Binder design against Leptospira interrogans protein-glutamate methylesterase

A phenylalanine at the start of a helix, just beyond a short loop, is the landmark of this site on protein-glutamate methylesterase from Leptospira interrogans. The binder is a 79-residue miniprotein with three helices and an extended N-terminal segment. All structures and binding effects described here come from computation rather than experiment.

Target sequence: MFSRIPADISLPILVVQHMPAGFTKAFATRLNDHAKIKVKEAEDGEPIEPNTGYVAPGDAHLSIQSKGGRKWIALNREAPVNGHRPSIEVLLDSAIEEYKSGIIGVIMTGMGKDGSAAIVRVREIGGSTIAQDEQTSVIYGMNRQAVEMGGVEYIEPVTEIINRIQIILKERGI

Starting binder: VIAFYLPWGFDDFDDLDDFLDFLLNPAKEMMEENPEAGREAMRELARMFRRWLKDDRIRPEAKKEFKDVLDALKELLKQ

Computed backbone of the complex, before any changes:
């Protein structure tokens, strides 16, 4: 999936994977080795740059802060949300606050419900929403929940998610 | 901004051996540097795979792969 992201996507990409501390750096390195964009484990207080992917470190929440007209990575170890730290909900709610309707929210295969309510909120404010389809899901759980709640505009197989993002960006004139 | 949740066992890995190497190499390095932290991280990861394997909704094709991952983690924890 990540290898399909064009080098000139012109946006930052923020990633939550439900992984323990110590594994998320290896995951970011793997994605960086196979992607056309830079991908790194997020560091607290760094600027958010276009054409760069930021992976939340295991056992920390990834958020976005505005300071001095720029946007910055903010990490915290506040309580787990939906049983997770990092939580998709924390990332998406922070992105809603900082980017408003300029967000594309993607929710994929997983257990539980982390991020499902936030995907609804992304759609409600005019952002775009994509869920991985059942056929390509390991467990059609979190993404099914987001779909059933009416939060999802586009349901795509994992192989078409990046193509859908590019179509959305073209429609928005980006 | 684009915000993702990324799934386990997807097309960013060539096969199961590639996925196992991705998980087991960092696990071995953590064990060498700080055995207590490395063991706890592997236990947490094993708990995650156990939860996936117990869920009746898991795709049958993924069961064998996730069980092989869990068995490999258990072997490392037995050191």
């Amino acid at each position: 999936m990540f290898s399909r992201i064009p080098a000139d996507i012109s946006l930052p990409i923020l990633v939550v994977q439900h992984m323990p501390a110590g594994f998320t750096k290896a995951f970011a390195t793997r994605l960086n080795d196979h992607a056309k964009i830079k991908v790194k484990e997020a560091e607290d207080g760094e600027p958010i740059e276009p054409n760069t992917g930021y992976v939340a470190p295991g056992d920390a929440h990834l958020s976005i802060q505005s300071k001095g007209g720029r946007k910055w990575i903010a990490l915290n170890r506040e309580a787990p949300v939906n049983g997770h730290r990092p939580s998709i909900e924390v990332l998406l709610d922070s992105a809603i606050e900082e980017y408003k309707s300029g967000i594309i929210g993607v929710i994929m295969t997983g257990m539980g419900k982390d991020g499902s309510a936030a995907i609804v909120r992304v759609r409600e404010i005019g952002g775009s929403t994509i869920a991985q389809d059942e056929q390509t899901s390991v467990i059609y759980g979190m993404n099914r929940q987001a779909v059933e709640m009416g939060g999802v505009e586009y349901i795509e197989p994992v192989t078409e998610i990046i193509n859908r993002i590019q179509i959305i960006l073209k429609e928005r004139g980006i | 901004v684009i915000a993702f949740y990324l799934p386990w066992g997807f097309d960013d890995f060539d096969d199961l051996d590639d996925f196992l190497d991705f998980l087991l190499n960092p696990a071995k390095e953590m064990m060498e540097e700080n055995p207590e932290a490395g063991r706890e991280a592997m236990r947490e990861l094993a708990r995650m795979f156990r939860r996936w394997l117990k869920d009746d909704r898991i795709r049958p094709e993924a069961k064998k792969e996730f069980k092989d991952v869990l068995d490999a983690l258990k072997e490392l924890l037995k050191q």

That phenylalanine is target F23. Initially, the binder's first two helices lie against it and its neighbors, the loop after helix 2 meets target V138 and I139, and the N-terminal segment pairs with target backbone like a strand. Each variant is compared with the baseline, the best design so far, and mutations always refer to the binder.

1. Y5F+D11P+D55E. Binder Y5 rests against target Q17, H18 and I88, D11 bonds to target M1 and R4, and D55 touches target I139. The variant is predicted to impair binding and is dropped. F5 shifts toward target L92 and I107, and E55 adds target M111. P11 still touches target M1 but loses both the hydrogen bond and the R4 salt bridge, a plausible cost that cannot be separated from the other changes.

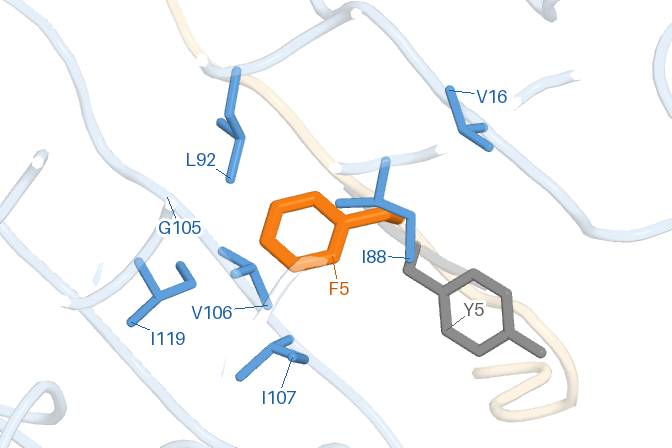
Y5F near target I88, L92 and V106, with the old side chain gray, the new one orange and target residues blue. Each close-up shows one of several predicted models, with close polar atoms joined by dashes; the description keeps to bonds found in a majority of the models.

2. A3P+F22K+A27D. Binder A3 pairs with the backbone of target I104 and V106, F22 covers target M19, A26, F27 and R30, and A27 meets target F23. This combination is predicted to be strongly deleterious. No reliable pose emerges, so the reasons are conjectural: proline removes a backbone hydrogen bond donor, and two charges land on a largely nonpolar face.

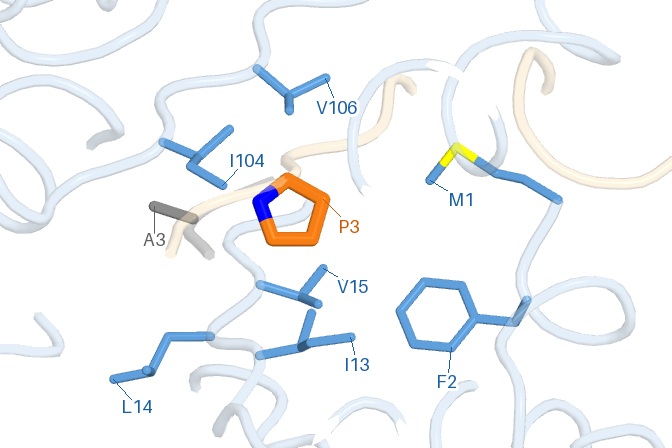
A3P with target L14, I104 and V106.

3. A3E+F22L. Besides its backbone pairing, binder A3 touches target L91, while F22 reaches from helix 1 to target M19, A26, F27 and R30. The pair is expected to hurt. E3 gains a hydrogen bond to target L92 but loses its pairing with I104, and L22 no longer reaches target M19. Either a charge among leucines or the smaller side chain at 22 could be responsible.

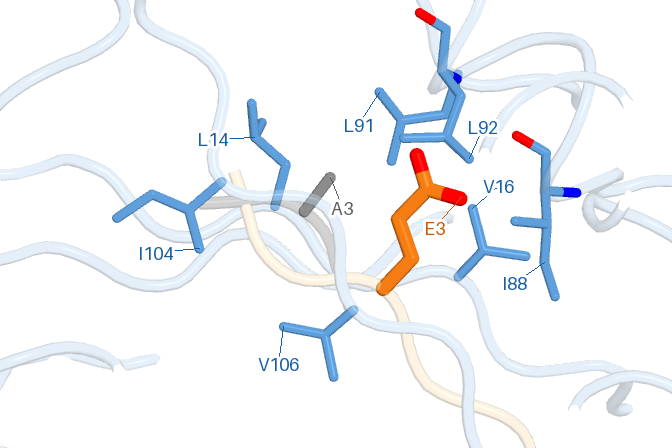
A3E beside target L91, L92 and V106.

4. Y5R+D12N+L45I. Binder Y5 lies among target V16, I88 and M142, D12 hydrogen-bonds to target M1, F2 and R30, and L45 in helix 2 contacts target P20 and F23. Together the mutations are predicted to be deleterious. R5 finds hydrogen bonds to target Q17 and H18, and I45 keeps the same partners, but N12 gives up its hydrogen bonds and binder D11 loses its salt bridge. Those losses may outweigh the new bonds.

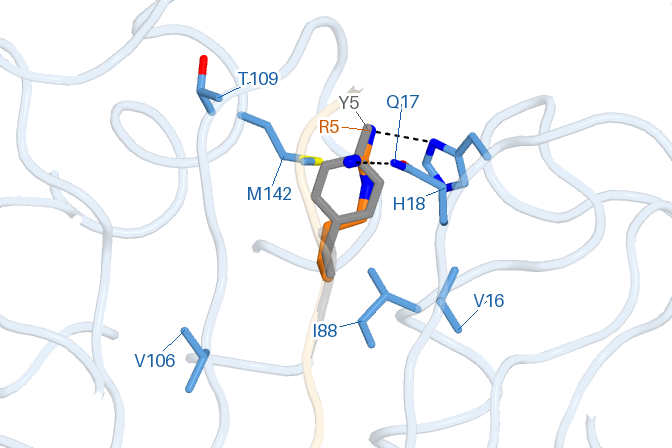
Y5R with target Q17, H18, I88 and M142.

5. F4W+A62F+F66M. Binder F4 sits against target M1, F2 and I13 and pairs with target L14 and V16, while A62 and F66 in helix 3 touch target V138. Binding is predicted to be impaired. W4 loses the backbone pairing, F62 stays on target V138, and M66 only grazes it. The bulky indole may disturb the strand, though looser packing around V138 could also contribute.

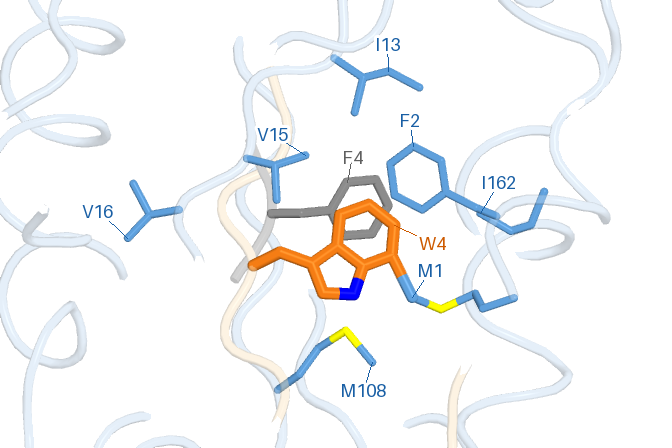
F4W among target M1, F2, I13 and V15.

6. A3M+D55N+I58L. Binder A3 pairs with target I104 and V106; in the loop after helix 2, D55 touches target I139 and I58 touches both V138 and I139. The variant is predicted to be neutral, and the baseline stays. M3 loses the pairing, N55 adds target M111, and L58 retains only target I139. The backbone bonds at position 3 may matter less than they appear to, unless another change compensates.

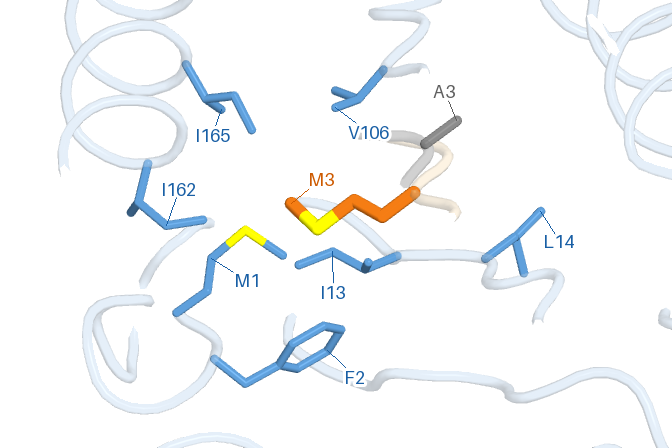
A3M near target L14 and V106, with the old binder laid onto the new pose.

7. V1L+D12E. Binder V1 contacts target P12, L14, Y99 and I103, and D12 bonds to target M1, F2 and R30. These mutations are expected neither to help nor to hurt, and are not kept. L1 occupies much the same place, and E12 preserves the hydrogen bonds while reaching target L31. Both retain the original chemistry, which probably explains the tolerance.

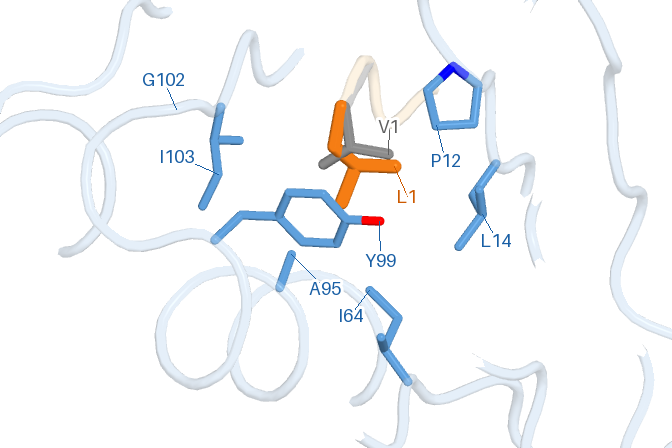
V1L beside target P12, L14, A95 and Y99.

8. P7V+F66Y. Binder P7 lies on target M108 and T109, and F66 on target V138. The predicted effect is neutral, leaving the baseline unchanged. V7 trades contact with target M108 for a backbone hydrogen bond to Q17, and Y66 still rests on target V138. Tyrosine's ring appears able to do the same job as phenylalanine's.

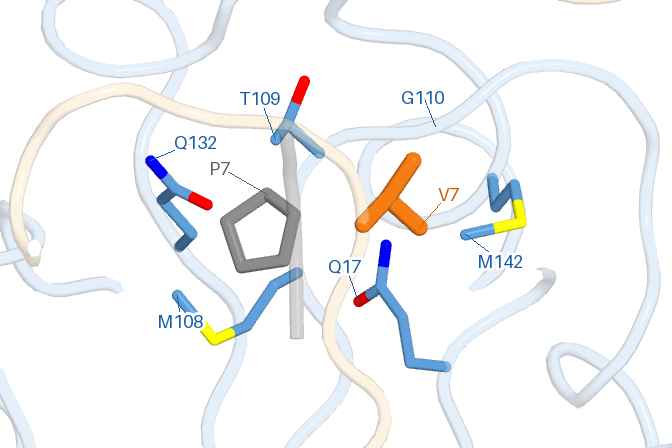
P7V with target Q17, M108 and T109.

9. Y5K+R59P. Binder Y5 lies in mostly nonpolar surroundings and pairs with target V106, while R59 hydrogen-bonds to the backbone of target Q135 and V138. This variant is predicted to impair binding severely. The complex cannot be placed with confidence. Lysine may be poorly accommodated at position 5, and proline, which lacks an amide hydrogen, could break the backbone pairing at 59.

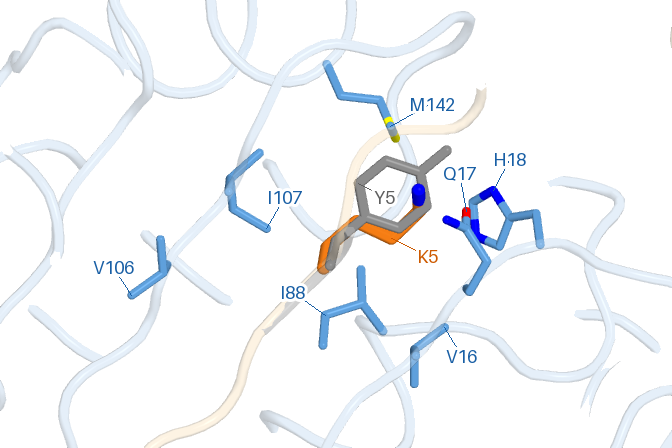
Y5K with target V16, H18, I88 and M142.

10. V1S+A41S+E44Q. Binder V1 touches target P12 and Y99 and pairs with target G102 and I104. In helix 2, A41 only brushes target P20, A21 and F23, and E44 rests on P20. The set is predicted to be beneficial, and all three mutations enter the baseline. S1 largely lets go, Q44 stays on target P20, and S41 hydrogen-bonds to the backbone of target A21 while contacting F23. A small hydroxyl fitting beside that loop is an attractive explanation, although no variant isolates it.

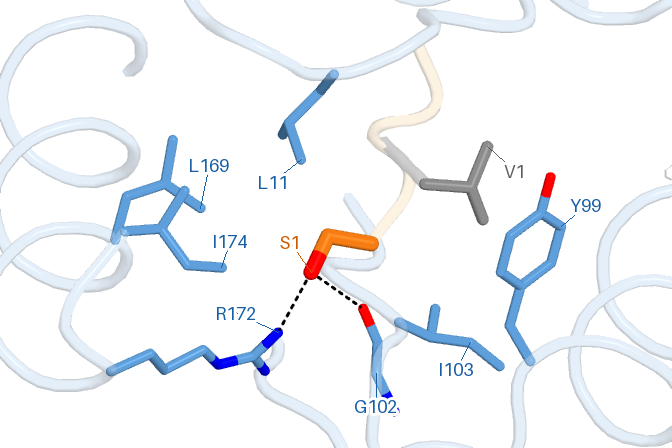
V1S near target L11, Y99 and G102.

11. F13P+L45F. Binder F13 leans on target R30, and L45 on target P20 and F23. Relative to the new baseline, the pair is expected to hurt. F45 adds target M19, but P13 has no lasting contact and binder D11 loses its bonds to target M1 and R4. Proline may distort the acidic loop, so the larger ring at 45 cannot be judged alone.

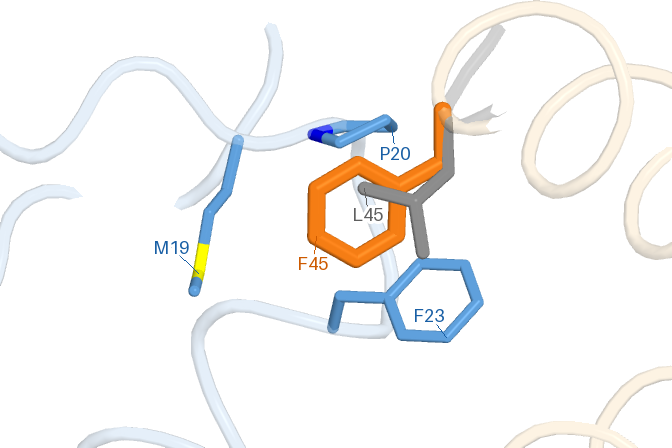
L45F against target M19, P20 and F23.

12. L6P+M42T. In the current baseline, binder L6 touches target M108, and M42 in helix 2 touches target F23. The mutations are predicted to improve binding, and both are carried forward. P6 makes no stable contact, T42 only skims target F23, and a few contacts disappear elsewhere. The contacts do not explain this gain.

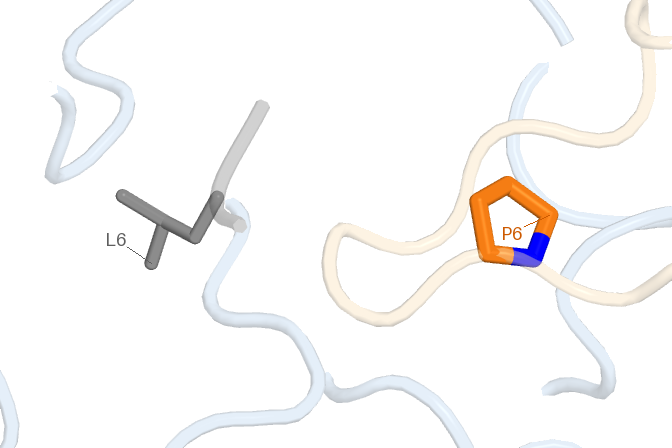
L6P with the old binder laid onto the new pose and no target residue close enough to draw.

13. F4P+A62L. Binder F4 now has no persistent partner on the target, and A62 scarcely reaches target V138. This variant is predicted to be deleterious. P4 is also unengaged, while L62 settles against target V138 and binder R59 gains target S137. The added contacts offer no explanation, and the cost may lie in the binder's own conformation.

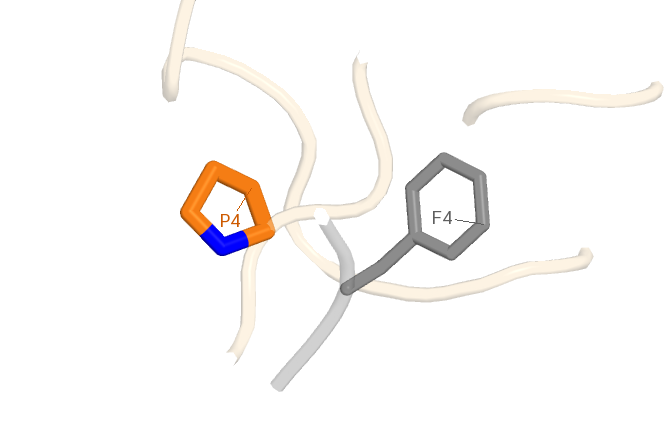
F4P, with no target residue near enough to be shown.

14. F4P+F22W. Binder F4 lacks a regular contact, whereas F22 spans target M19, A26, F27 and R30. The two changes are predicted to impair binding. P4 stays unengaged, and W22 hydrogen-bonds to the backbone of target A26 but loses M19, as leucine does in variant 3. Phenylalanine may fit this patch best, though F4P clouds the comparison.

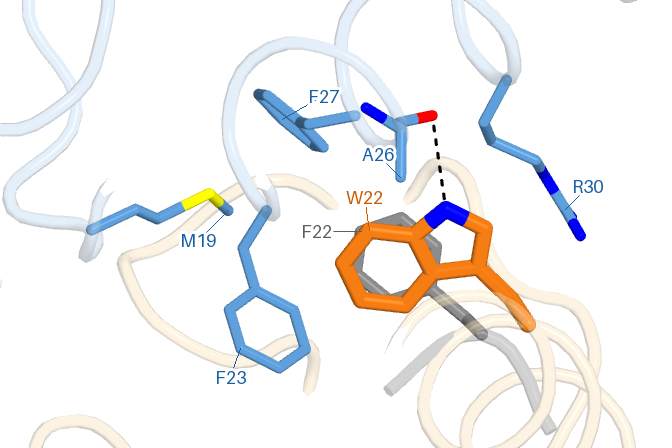
F22W with target M19, F23, A26, F27 and R30.

15. F4P+W8Q+R59K. Binder F4 is unengaged, W8 lightly touches target Q17, M19 and M108, and R59 bonds to target Q135 and V138. The combination is expected to hurt. P4 makes only glancing contacts and Q8 none that last. K59 keeps its backbone pairing but moves its other hydrogen bond to target E134. Binder D11 again loses target M1 and R4, which may be part of the cost.

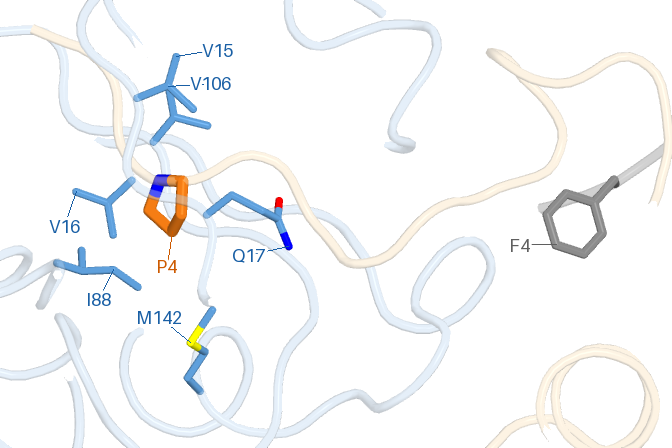
F4P near target V15, Q17, V106 and M142, with the old binder laid onto the new pose.

16. F4P+F19D+W52Y. Neither binder F4 nor F19 in helix 1 holds on to the target, while W52 in helix 2 bridges target G110, M111, V138 and I139. The predicted effect is strongly deleterious. The pose shifts: P4 grazes target V106, D19 forms a salt bridge with target R30, and Y52 retains only target M111 and I139. Binder D11 and D12 also lose polar bonds. Tyrosine may be too small to span the patch, and aspartate at 19 may disrupt the binder's internal packing.

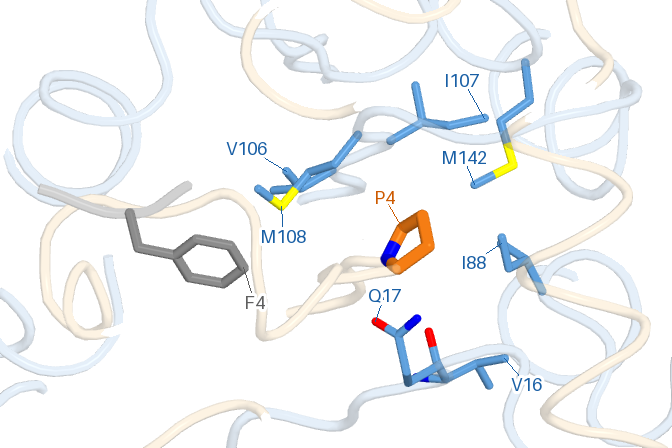
F4P near target V16, V106 and M108, with the old binder superimposed on the new pose.

17. F10V+S41L. Binder F10 has no consistent target contact, and S41 bonds to target A21 while touching F23. The pair is expected to hurt badly. V10 picks up target F2 and F27, but L41 exchanges the serine's contacts for target P20, and binder helix 1 loses contacts with target M19, G22 and F23. Leucine cannot make the side-chain hydrogen bond, and its bulk may pry the helices away from this loop.

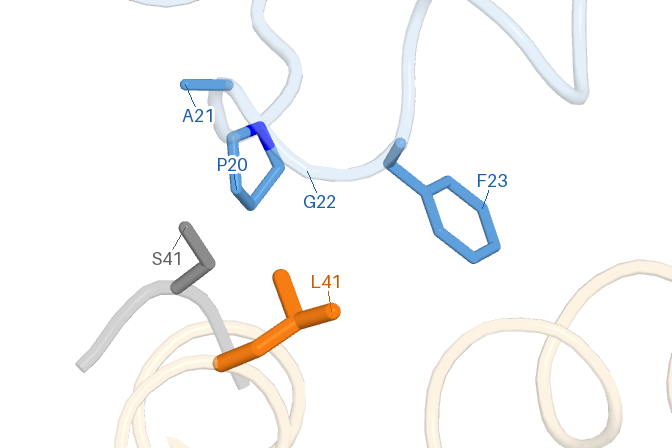
S41L beside target P20, A21, G22 and F23.

18. F10Y+M30W+S41M. Binder F10 is unengaged, M30 in helix 1 covers target G22 and F23, and S41 bonds to target A21. Binding is predicted to be greatly impaired. Y10 reaches target M1, F2, Q17, F27 and M108, yet W30 loses target F23, M41 loses the hydrogen bond, and binder Q44 leaves target P20. Crowding at 41 would fit this variant and the previous one, although both also mutate F10.

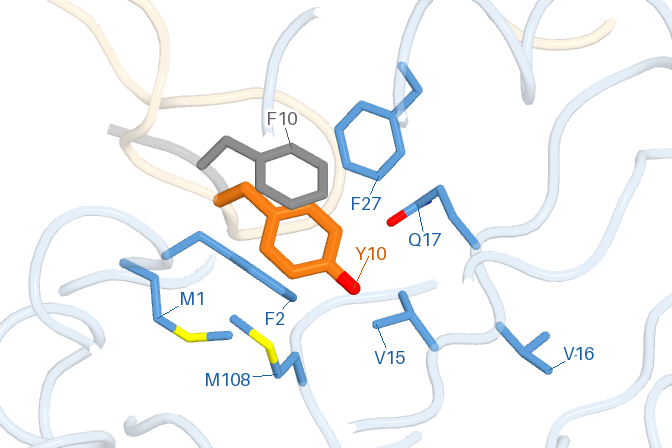
F10Y among target M1, F2, Q17, F27 and M108.

The best design is variant 12, which carries V1S+L6P+A41S+M42T+E44Q. It is predicted to bind far better than the starting binder, and its interface is modelled with confidence.

Final binder: SIAFYPPWGFDDFDDLDDFLDFLLNPAKEMMEENPEAGRESTRQLARMFRRWLKDDRIRPEAKKEFKDVLDALKELLKQ

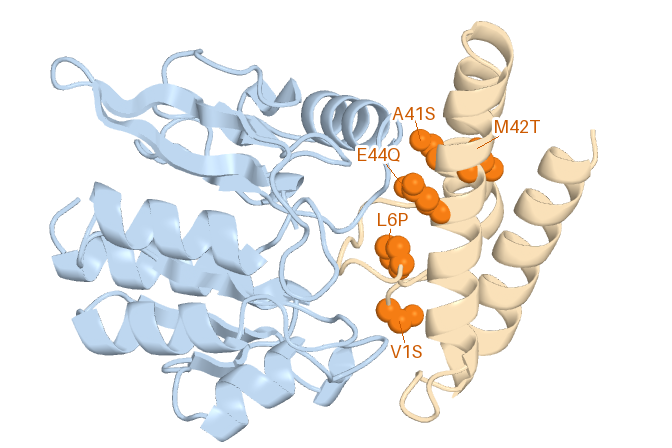
The final complex, with the target pale blue, the binder pale orange and side chains that differ from the start as orange spheres.

The predictions favor a binder that surrounds target M19, P20, F23 and F27 with well-fitted hydrophobic side chains: binder F22, A27, M30, L45 and M48. Beside them, position 41 appears to need a small residue, with serine able to bond to the backbone of target A21. At the second patch, target M111, V138 and I139, the favored arrangement has a broad aromatic ring at binder W52, nonpolar support from I58 and F66, and backbone pairing at R59. Acidic binder residues D11, D12 and D18 complete the interface at target M1, R4 and R30. The binder's first ten residues make no steady contact in the final model, despite their many contacts at the start.

Because every variant combines mutations, the cautions are inferences. The predictions disfavor charges on the nonpolar face of helix 1, bulk at binder position 41, a smaller ring at 52, and proline at 4, 11, 13 or 59. They favor preserving the fit around target F23 and V138 over adding contacts at its expense.